User: How does an antibody grip a mostly helical patch where arginines and lysines sit among histidines, a tyrosine and glycine, mixing charge, rings and nearly bare backbone? That is the problem posed by this site on an Rha family transcriptional regulator.

Target: MSTDISIRVPKEMATPAEFAEWEGISRGSVYQKIHHGRLAKYMVKKDKNKGRVSLRYLMYKADQVRESLGHSNFRIIVGQ

Starting antibody Fv: VH: QITLKESGPTLVKPTQTLTLTCTFSGFSSDSLTIVFSWIRQPPGKALEWLASIYVKDFKLYNPSLKSRLTVTKDTSKNQVVLTMTNMDPVDTATYYCARSDYPSSSYWGQGTLVTVSS VL: DIQMTQSPSSLSTSVGDRVTITCRASQDVDLWLAWYQQKPGKAPKLLIYDATNRASGVASRFSGSGSGTDFTFTISSLQPEDVATYFCQQSYSDHHTFGQGTKLEIK

Predicted structure:
């Protein structure tokens, strides 16, 4: 059976607050994930914006969907 | 090499505000995976978590004490400061500051006994 | 709030014995559980993080297992220096709660 799976994400990048909102978890949970290194793959370092934490949300969702499905036959759509 | 030391008053009267300073030395505190926490322990009782402070000043507080607690971090001074208002004799405890460096490292100060008494 | 219940509350056993302490969470805490050792008059020391991993410099006789709500801490062969109170702590919720503690003594 051919499947046409599309996953919508609001933006490619997320702040911790946006990540929490979109995942339906507390901001504390997101910071705990950061502390435990569970989001290290998705972290972005910025010289001029070192006061902000930025996460590669599109990459995170793609990995989550691929792990859940067991394959990569899906697409991510950015935007509302 | 990383050490933490709590400082502040050891005797406080009921209704006063307690301010405790945790001074740390050794490695830098700017890592995204470092967390500082305050924990207290009444004599002979269990540990009670009070607050944690994360990267970029994100803070969590024990919800039963939240209205009385403030935690701040000044990385230029290597300090984390706890303020607890309206002290009561039931708040008598040893107060610890702690630093967690994920994955496997945890550092605690020696603790300071704070007695709340008339 | 997530309550952490330790069993037993105290334990007296002999050097060389296997010691088992349990910690039960009132709600699922995934693997976000730590075990601490506290000797009289001293600050707690982290032994196990993420339910199963030994912290830096911790002896191999200490181990942890479990996930979700049921967790076990084990000392494979009790040594005299292991006399202490042991605490579990969850950090899954925004209120990081400790268990009541288990006091371990040698007969």
């Amino acid at each position: 059976m051919s499947t046409d799976i599309s996953i919508r994400v609001p933006k490619e990048m997320a702040t911790p607050a946006e990540f929490a909102e979109w995942e339906g978890i507390s901001r504390g949970s997101v910071y705990q994930k950061i502390h435990h290194g569970r989001l290290a793959k998705y972290m972005v370092k910025k010289d001029k914006n070192k006061g902000r934490v930025s996460l590669r949300y599109l990459m995170y969702k793609a990995d989550q969907v691929r792990e859940s499905l067991g394959h990569s036959n899906f697409r991510i759509i950015v935007g509302q | 090499q990383i050490t933490l030391k709590e400082s502040g008053p050891t005797l406080v009267k009921p209704t006063q505000t307690l301010t405790l300073t945790c001074t740390f030395s050794g490695f830098s505190s700017d890592s995204l995976t470092i967390v500082f926490s305050w924990i207290r322990q009444p004599p002979g009782k269990a540990l009670e978590w009070l607050a944690s402070i994360y990267v970029k000043d994100f803070k969590l507080y024990n919800p039963s004490l939240k209205s009385r607690l403030t935690v701040t971090k000044d990385t230029s001074k290597n300090q984390v400061v706890l303020t607890m208002t309206n002290m009561d004799p039931v708040d008598t405890a040893t107060y610890y500051c702690a630093r967690s460096d994920y994955p496997s490292s945890s550092y605690w100060g020696q603790g300071t006994l704070v007695t709340v008494s008339s | 709030d997530i309550q952490m219940t330790q069993s037993p509350s105290s334990l007296s056993t002999s050097v060389g014995d296997r010691v088992t302490i349990t910690c039960r969470a009132s709600q699922d805490v995934d693997l976000w559980l730590a075990w601490y050792q506290q000797k009289p008059g001293k600050a707690p020391k982290l032994l196990i993080y993420d339910a199963t991993n030994r912290a830096s410099g911790v002896a191999s006789r200490f181990s942890g297992s479990g996930s979700g709500t049921d967790f076990t801490f084990t000392i494979s062969s009790l040594q005299p220096e292991d006399v202490a109170t042991y605490f579990c702590q969850q950090s899954y919720s925004d209120h990081h709660t400790f268990g009541q503690g288990t006091k371990l003594e040698i007969k």

Reply: It has to match shape and polarity together, since burying a polar group without a partner is costly. Every verdict on binding here, like every structure, comes from computation rather than measurement. Residues are numbered sequentially along each chain, not by an antibody scheme. Each mutant is compared with the reference, the best design so far.

User: Does glycine in place of heavy-chain Tyr102 improve on the starting design?

Reply: Yes, predicted binding improves greatly, and this mutant becomes the reference. In CDR-H3, the tyrosine lies against target His35, His36 and Gly37 and hydrogen-bonds to the His36 backbone. Glycine only grazes target His35, which also loses its hydrogen bond with heavy-chain Ser100, but heavy-chain Pro103 now meets target His36. Despite its contacts, the bulky ring may keep the loop from settling.

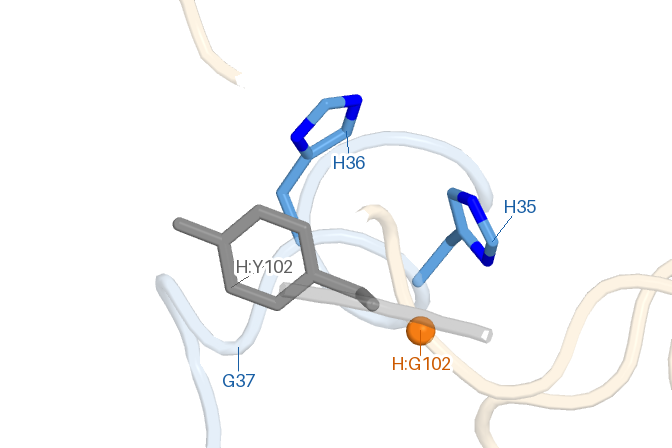
Glycine (orange) in place of heavy-chain Tyr102 (gray), with target His35, His36 and Gly37 (blue). The close-ups each come from a single predicted structure, whose polar contacts are dashed; the text counts only contacts that most of the models share.

User: Is leucine in place of heavy-chain Phe58 worth making for tighter binding?

Reply: No, it is predicted to bind worse. The phenylalanine in CDR-H2 covers target Arg27, Gly28 and Tyr31, whereas leucine misses Gly28. A flat ring probably fits better over the helix surface that glycine leaves open. A new backbone hydrogen bond from heavy-chain Gly102 to target His35 does not compensate.

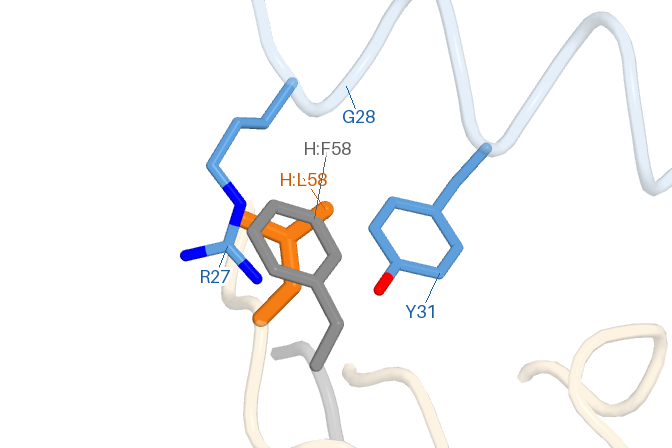
Leucine in place of heavy-chain Phe58, with target Arg27, Gly28 and Tyr31.

User: Does aspartate in place of light-chain Leu31 strengthen or weaken the complex?

Reply: It strengthens the modelled complex and is carried forward. Leucine in CDR-L1 hardly reaches target Arg38, while aspartate forms a salt bridge with it. That arginine also gains a bridge to light-chain Asp50 and loses one to light-chain Asp30, and the backbone of light-chain Ser91 loses its hydrogen bond to target Gln32. The new arrangement of negative charges seems to suit the arginine better.

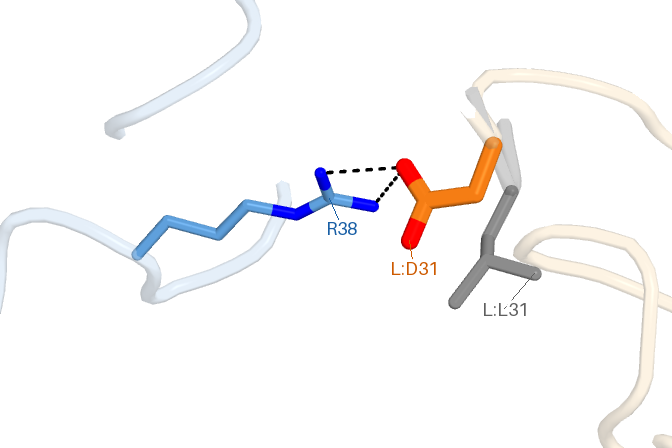
Aspartate in place of light-chain Leu31, with target Arg38.

User: Claim: asparagine in place of heavy-chain Gly102 beats the reference. Agree or disagree?

Reply: Disagree; predicted binding is about equal, so glycine stays. Both residues only brush target His35, and restoring the hydrogen bond from heavy-chain Ser100 to that histidine brings no clear benefit.

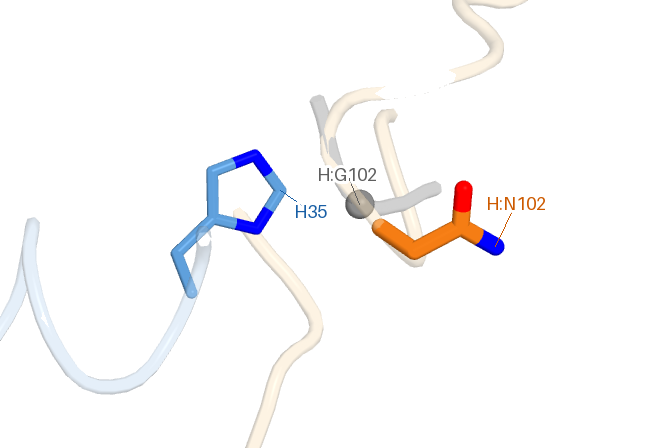
Asparagine in place of heavy-chain Gly102, with target His35.

User: Is binding improved with tryptophan in place of heavy-chain Tyr54?

Reply: No, computed binding declines sharply. Both rings rest against target Tyr31 and Gln32 from CDR-H2, but tryptophan lacks the hydrogen bond to Gln32. Heavy-chain Thr33 and Val55 also lose their packing against target His35 and Tyr31, respectively. Although contacts appear at target Val53, the larger ring probably unsettles its neighbours.

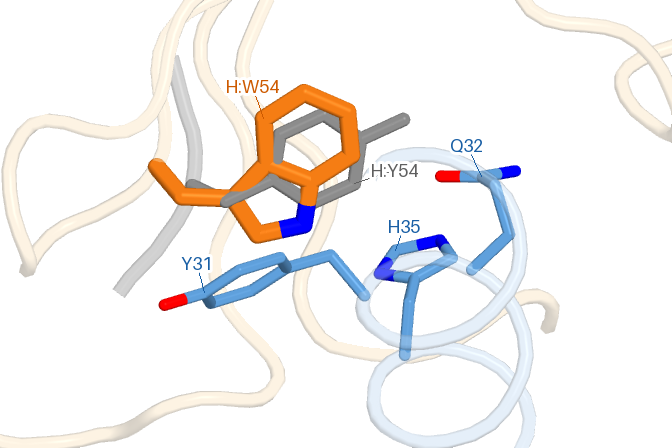
Tryptophan in place of heavy-chain Tyr54, with target Tyr31, Gln32 and His35.

User: Would glutamine in place of heavy-chain Gly102 be worth synthesizing?

Reply: Probably not; predicted binding looks unchanged. Like glycine, glutamine skims target His35, while heavy-chain Ser100 bonds to that histidine and heavy-chain Thr33 reaches target Ile34. With glycine, asparagine and glutamine all comparable, the earlier gain likely reflects removing tyrosine more than any special property of glycine.

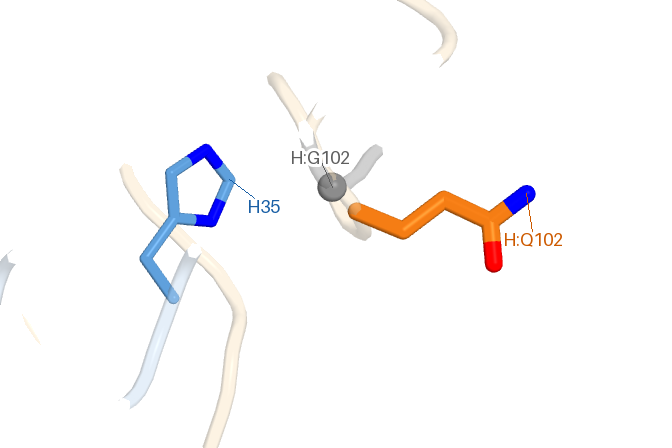
Glutamine in place of heavy-chain Gly102, with target His35.

User: Is the complex stronger or weaker with glutamine in place of heavy-chain Asp30?

Reply: Weaker, by prediction. This CDR-H1 aspartate makes only glancing contact with target Asn49, and glutamine finds no steady partner. The contacts do not explain the decline, though losing a negative charge near a lysine-rich stretch of the target may matter.

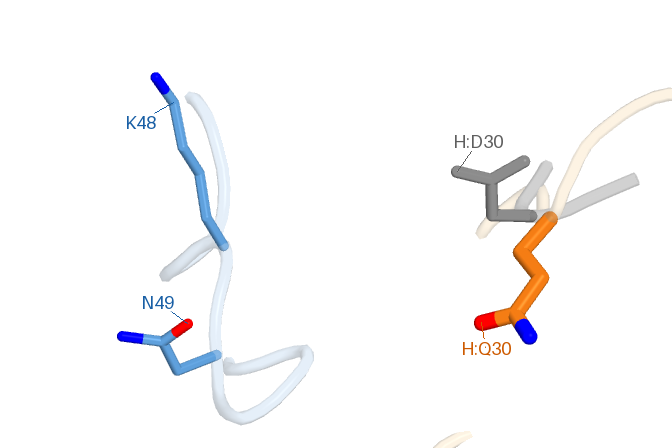
Glutamine in place of heavy-chain Asp30, with target Lys48 and Asn49.

User: Suppose I claim that phenylalanine in place of heavy-chain Leu32 makes a better binder. Do you agree?

Reply: I disagree; the two are computed to bind about equally. Leucine in CDR-H1 leans on target Met43, and phenylalanine adds target Lys48 and Val53. Touching more residues brings no evident advantage here, so leucine remains.

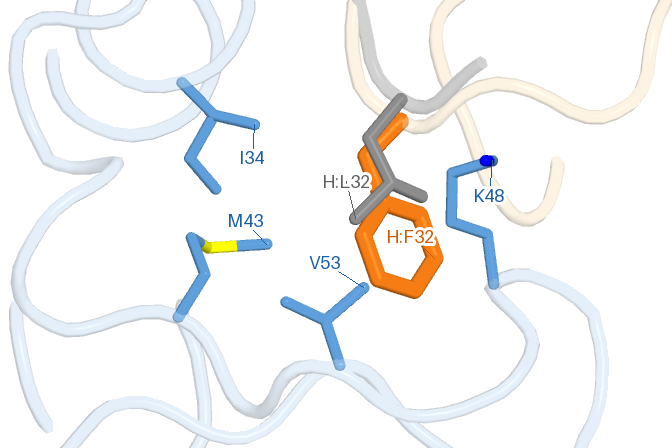
Phenylalanine in place of heavy-chain Leu32, with target Ile34, Met43, Lys48 and Val53.

User: Compared with the reference, does aspartate in place of heavy-chain Phe58 improve binding?

Reply: No, predicted binding falls steeply. Aspartate still meets target Arg27 and Tyr31, even forming a salt bridge with the arginine, but loses target Gly28. Heavy-chain Val55 also comes away from target Tyr31. One charge pair apparently cannot replace the ring's broad nonpolar face.

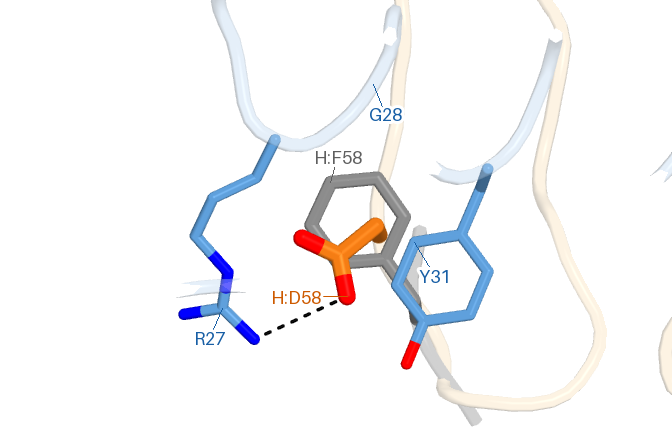
Aspartate in place of heavy-chain Phe58, with target Arg27, Gly28 and Tyr31.

User: If I want tighter binding, should I make the mutant with valine in place of heavy-chain Leu60?

Reply: No, it is expected to bind far worse. Leucine in CDR-H2 sits against target Gly28, which valine, one carbon shorter, scarcely reaches. Light-chain Asp94 picks up that glycine and light-chain Ser91 gains hydrogen bonds, but leucine's reach seems to matter more.

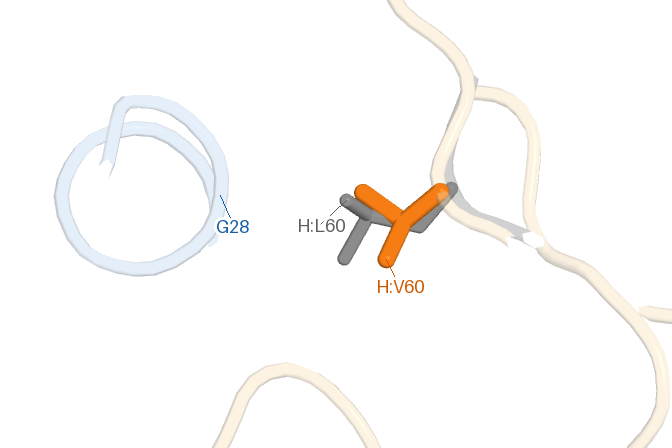
Valine in place of heavy-chain Leu60, with target Gly28.

User: Does arginine in place of heavy-chain Tyr54 strengthen or weaken the complex?

Reply: It greatly weakens the predicted complex. No reliable bound arrangement emerges, so the new contacts are unknown. A flexible, charged chain plausibly substitutes poorly for the ring that lies against target Tyr31 and Gln32.

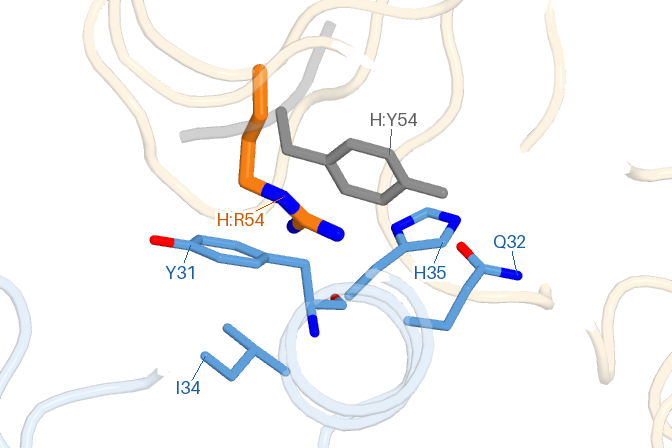
Arginine in place of heavy-chain Tyr54, laid onto the reference's pose, with target Tyr31, Gln32, Ile34 and His35.

User: Claim: phenylalanine in place of heavy-chain Tyr54 binds better. Agree or disagree?

Reply: Disagree; it is about equal in the predictions, and tyrosine stays. Phenylalanine keeps the packing against target Tyr31 and Gln32 and adds His35, while giving up the hydrogen bond to Gln32. Alongside tryptophan and arginine, this suggests that a ring of this size matters more than the hydroxyl.

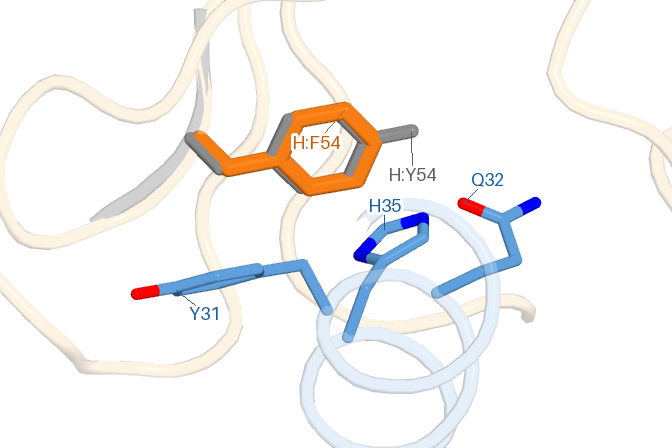
Phenylalanine in place of heavy-chain Tyr54, with target Tyr31, Gln32 and His35.

User: Does binding improve with tyrosine in place of heavy-chain Phe58?

Reply: No, modelled binding is much worse. Both rings cover target Arg27, Gly28 and Tyr31, so the contacts offer no explanation. The added hydroxyl may be crowded, or may shed water without finding a partner.

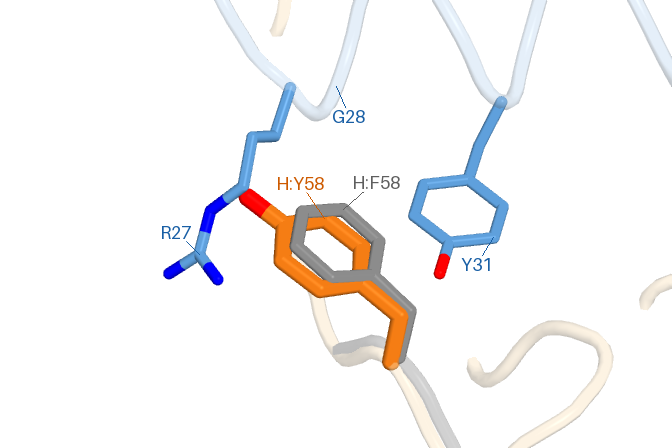
Tyrosine in place of heavy-chain Phe58, with target Arg27, Gly28 and Tyr31.

User: Is tyrosine in place of light-chain Asp31 worth synthesizing?

Reply: No, it is predicted to bind far worse. Tyrosine lies along target Arg38 and hydrogen-bonds to it, but the salt bridges from light-chain Asp31 and Asp50 both disappear. As with leucine here, a neutral side chain seems a poorer partner for the arginine.

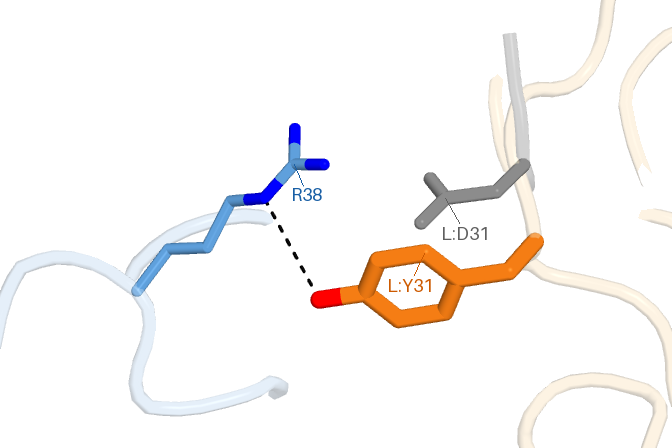
Tyrosine in place of light-chain Asp31, with target Arg38.

User: Does glutamate in place of heavy-chain Lys56 make the complex stronger or weaker?

Reply: Stronger, by prediction, and this mutant becomes the reference. The CDR-H2 lysine only skirts target Asn49, Lys50, Gly51 and Val53. Glutamate nestles against target Tyr31, Arg52 and Val53, hydrogen-bonding to Tyr31 and the Val53 backbone. Heavy-chain Tyr54 also gains contact with target His35. Reversing the charge probably lets the side chain approach this basic loop and accept hydrogen bonds there.

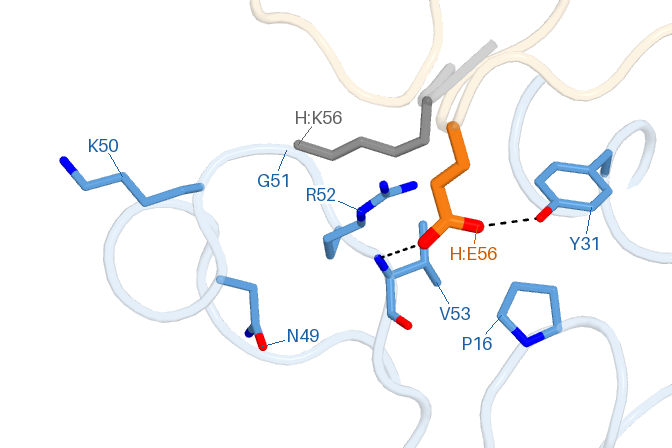
Glutamate in place of heavy-chain Lys56, with target residues including Tyr31, Arg52 and Val53.

User: Claim: on this reference, leucine in place of heavy-chain Phe58 gives a better binder. Do you agree?

Reply: I disagree; it is again predicted to bind worse. Leucine retains target Arg27 and Tyr31 but loses Gly28, and heavy-chain Tyr54 slips off target His35. The preference for phenylalanine holds with the nearby glutamate present.

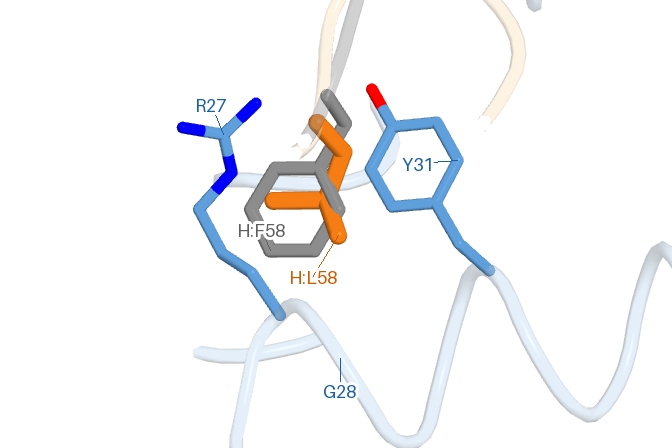
Leucine in place of heavy-chain Phe58, with target Arg27, Gly28 and Tyr31.

User: Does tyrosine in place of light-chain Trp32 improve on the reference?

Reply: No, computed binding is on a par, so tryptophan stays. In CDR-L1 it spans target Gln32, Lys33, His36 and Arg38, while tyrosine keeps only Gln32 and His36. A regained backbone hydrogen bond from light-chain Ser91 to target Gln32 may offset the smaller footprint.

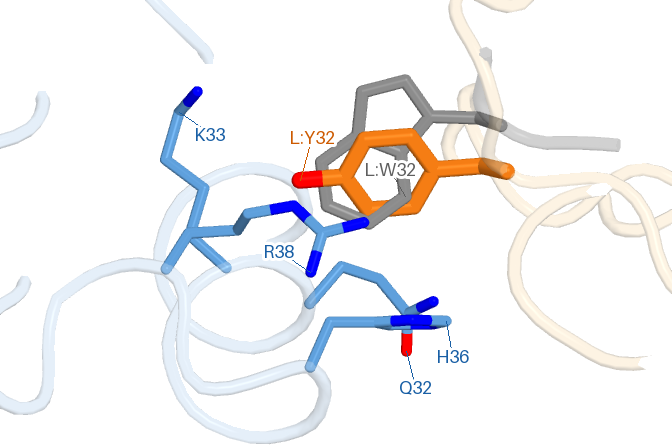
Tyrosine in place of light-chain Trp32, with target Gln32, Lys33, His36 and Arg38.

User: Which design ranks highest overall?

Reply: The one with glycine in place of heavy-chain Tyr102, aspartate in place of light-chain Leu31 and glutamate in place of heavy-chain Lys56. It is predicted to bind far better than the start, with a confidently modelled interface.

Its sequence: VH: QITLKESGPTLVKPTQTLTLTCTFSGFSSDSLTIVFSWIRQPPGKALEWLASIYVEDFKLYNPSLKSRLTVTKDTSKNQVVLTMTNMDPVDTATYYCARSDGPSSSYWGQGTLVTVSS VL: DIQMTQSPSSLSTSVGDRVTITCRASQDVDDWLAWYQQKPGKAPKLLIYDATNRASGVASRFSGSGSGTDFTFTISSLQPEDVATYFCQQSYSDHHTFGQGTKLEIK

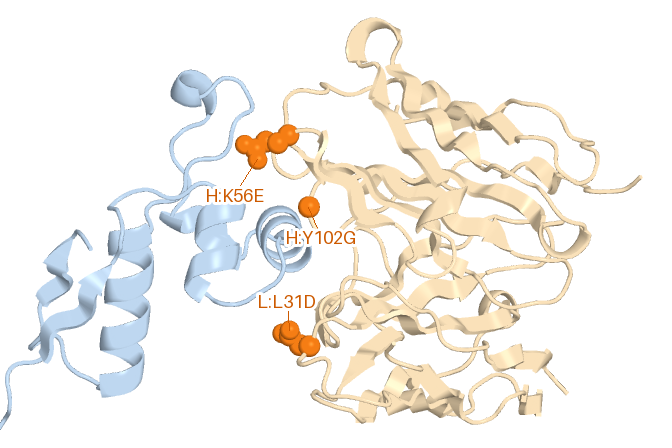
The whole final complex, with the target pale blue, the binder pale orange and the side chains that differ from the start as orange spheres.

User: What does this target want from a binder?

Reply: The predictions favor closely fitted packing from CDR-H2 against the target's helical stretch from Arg27 to His35. On the heavy chain, that means tyrosine or phenylalanine at 54, phenylalanine at 58 and leucine at 60. Around this core they favor acids: light-chain Asp31 alongside Asp50 at target Arg38, heavy-chain Glu56 by target Tyr31 and Arg52, and heavy-chain Asp30 at the edge. Heavy-chain 102 accepts glycine, asparagine or glutamine, heavy-chain 32 leucine or phenylalanine, and light-chain 32 tryptophan or tyrosine.

They disfavor tyrosine at heavy-chain 102 or 58, tryptophan at heavy-chain 54, and shorter or charged replacements in the core. Leucine or tyrosine at light-chain 31, glutamine at heavy-chain 30 and lysine at heavy-chain 56 also fare worse. Fit and well-placed charge appear to count for more than extra contacts.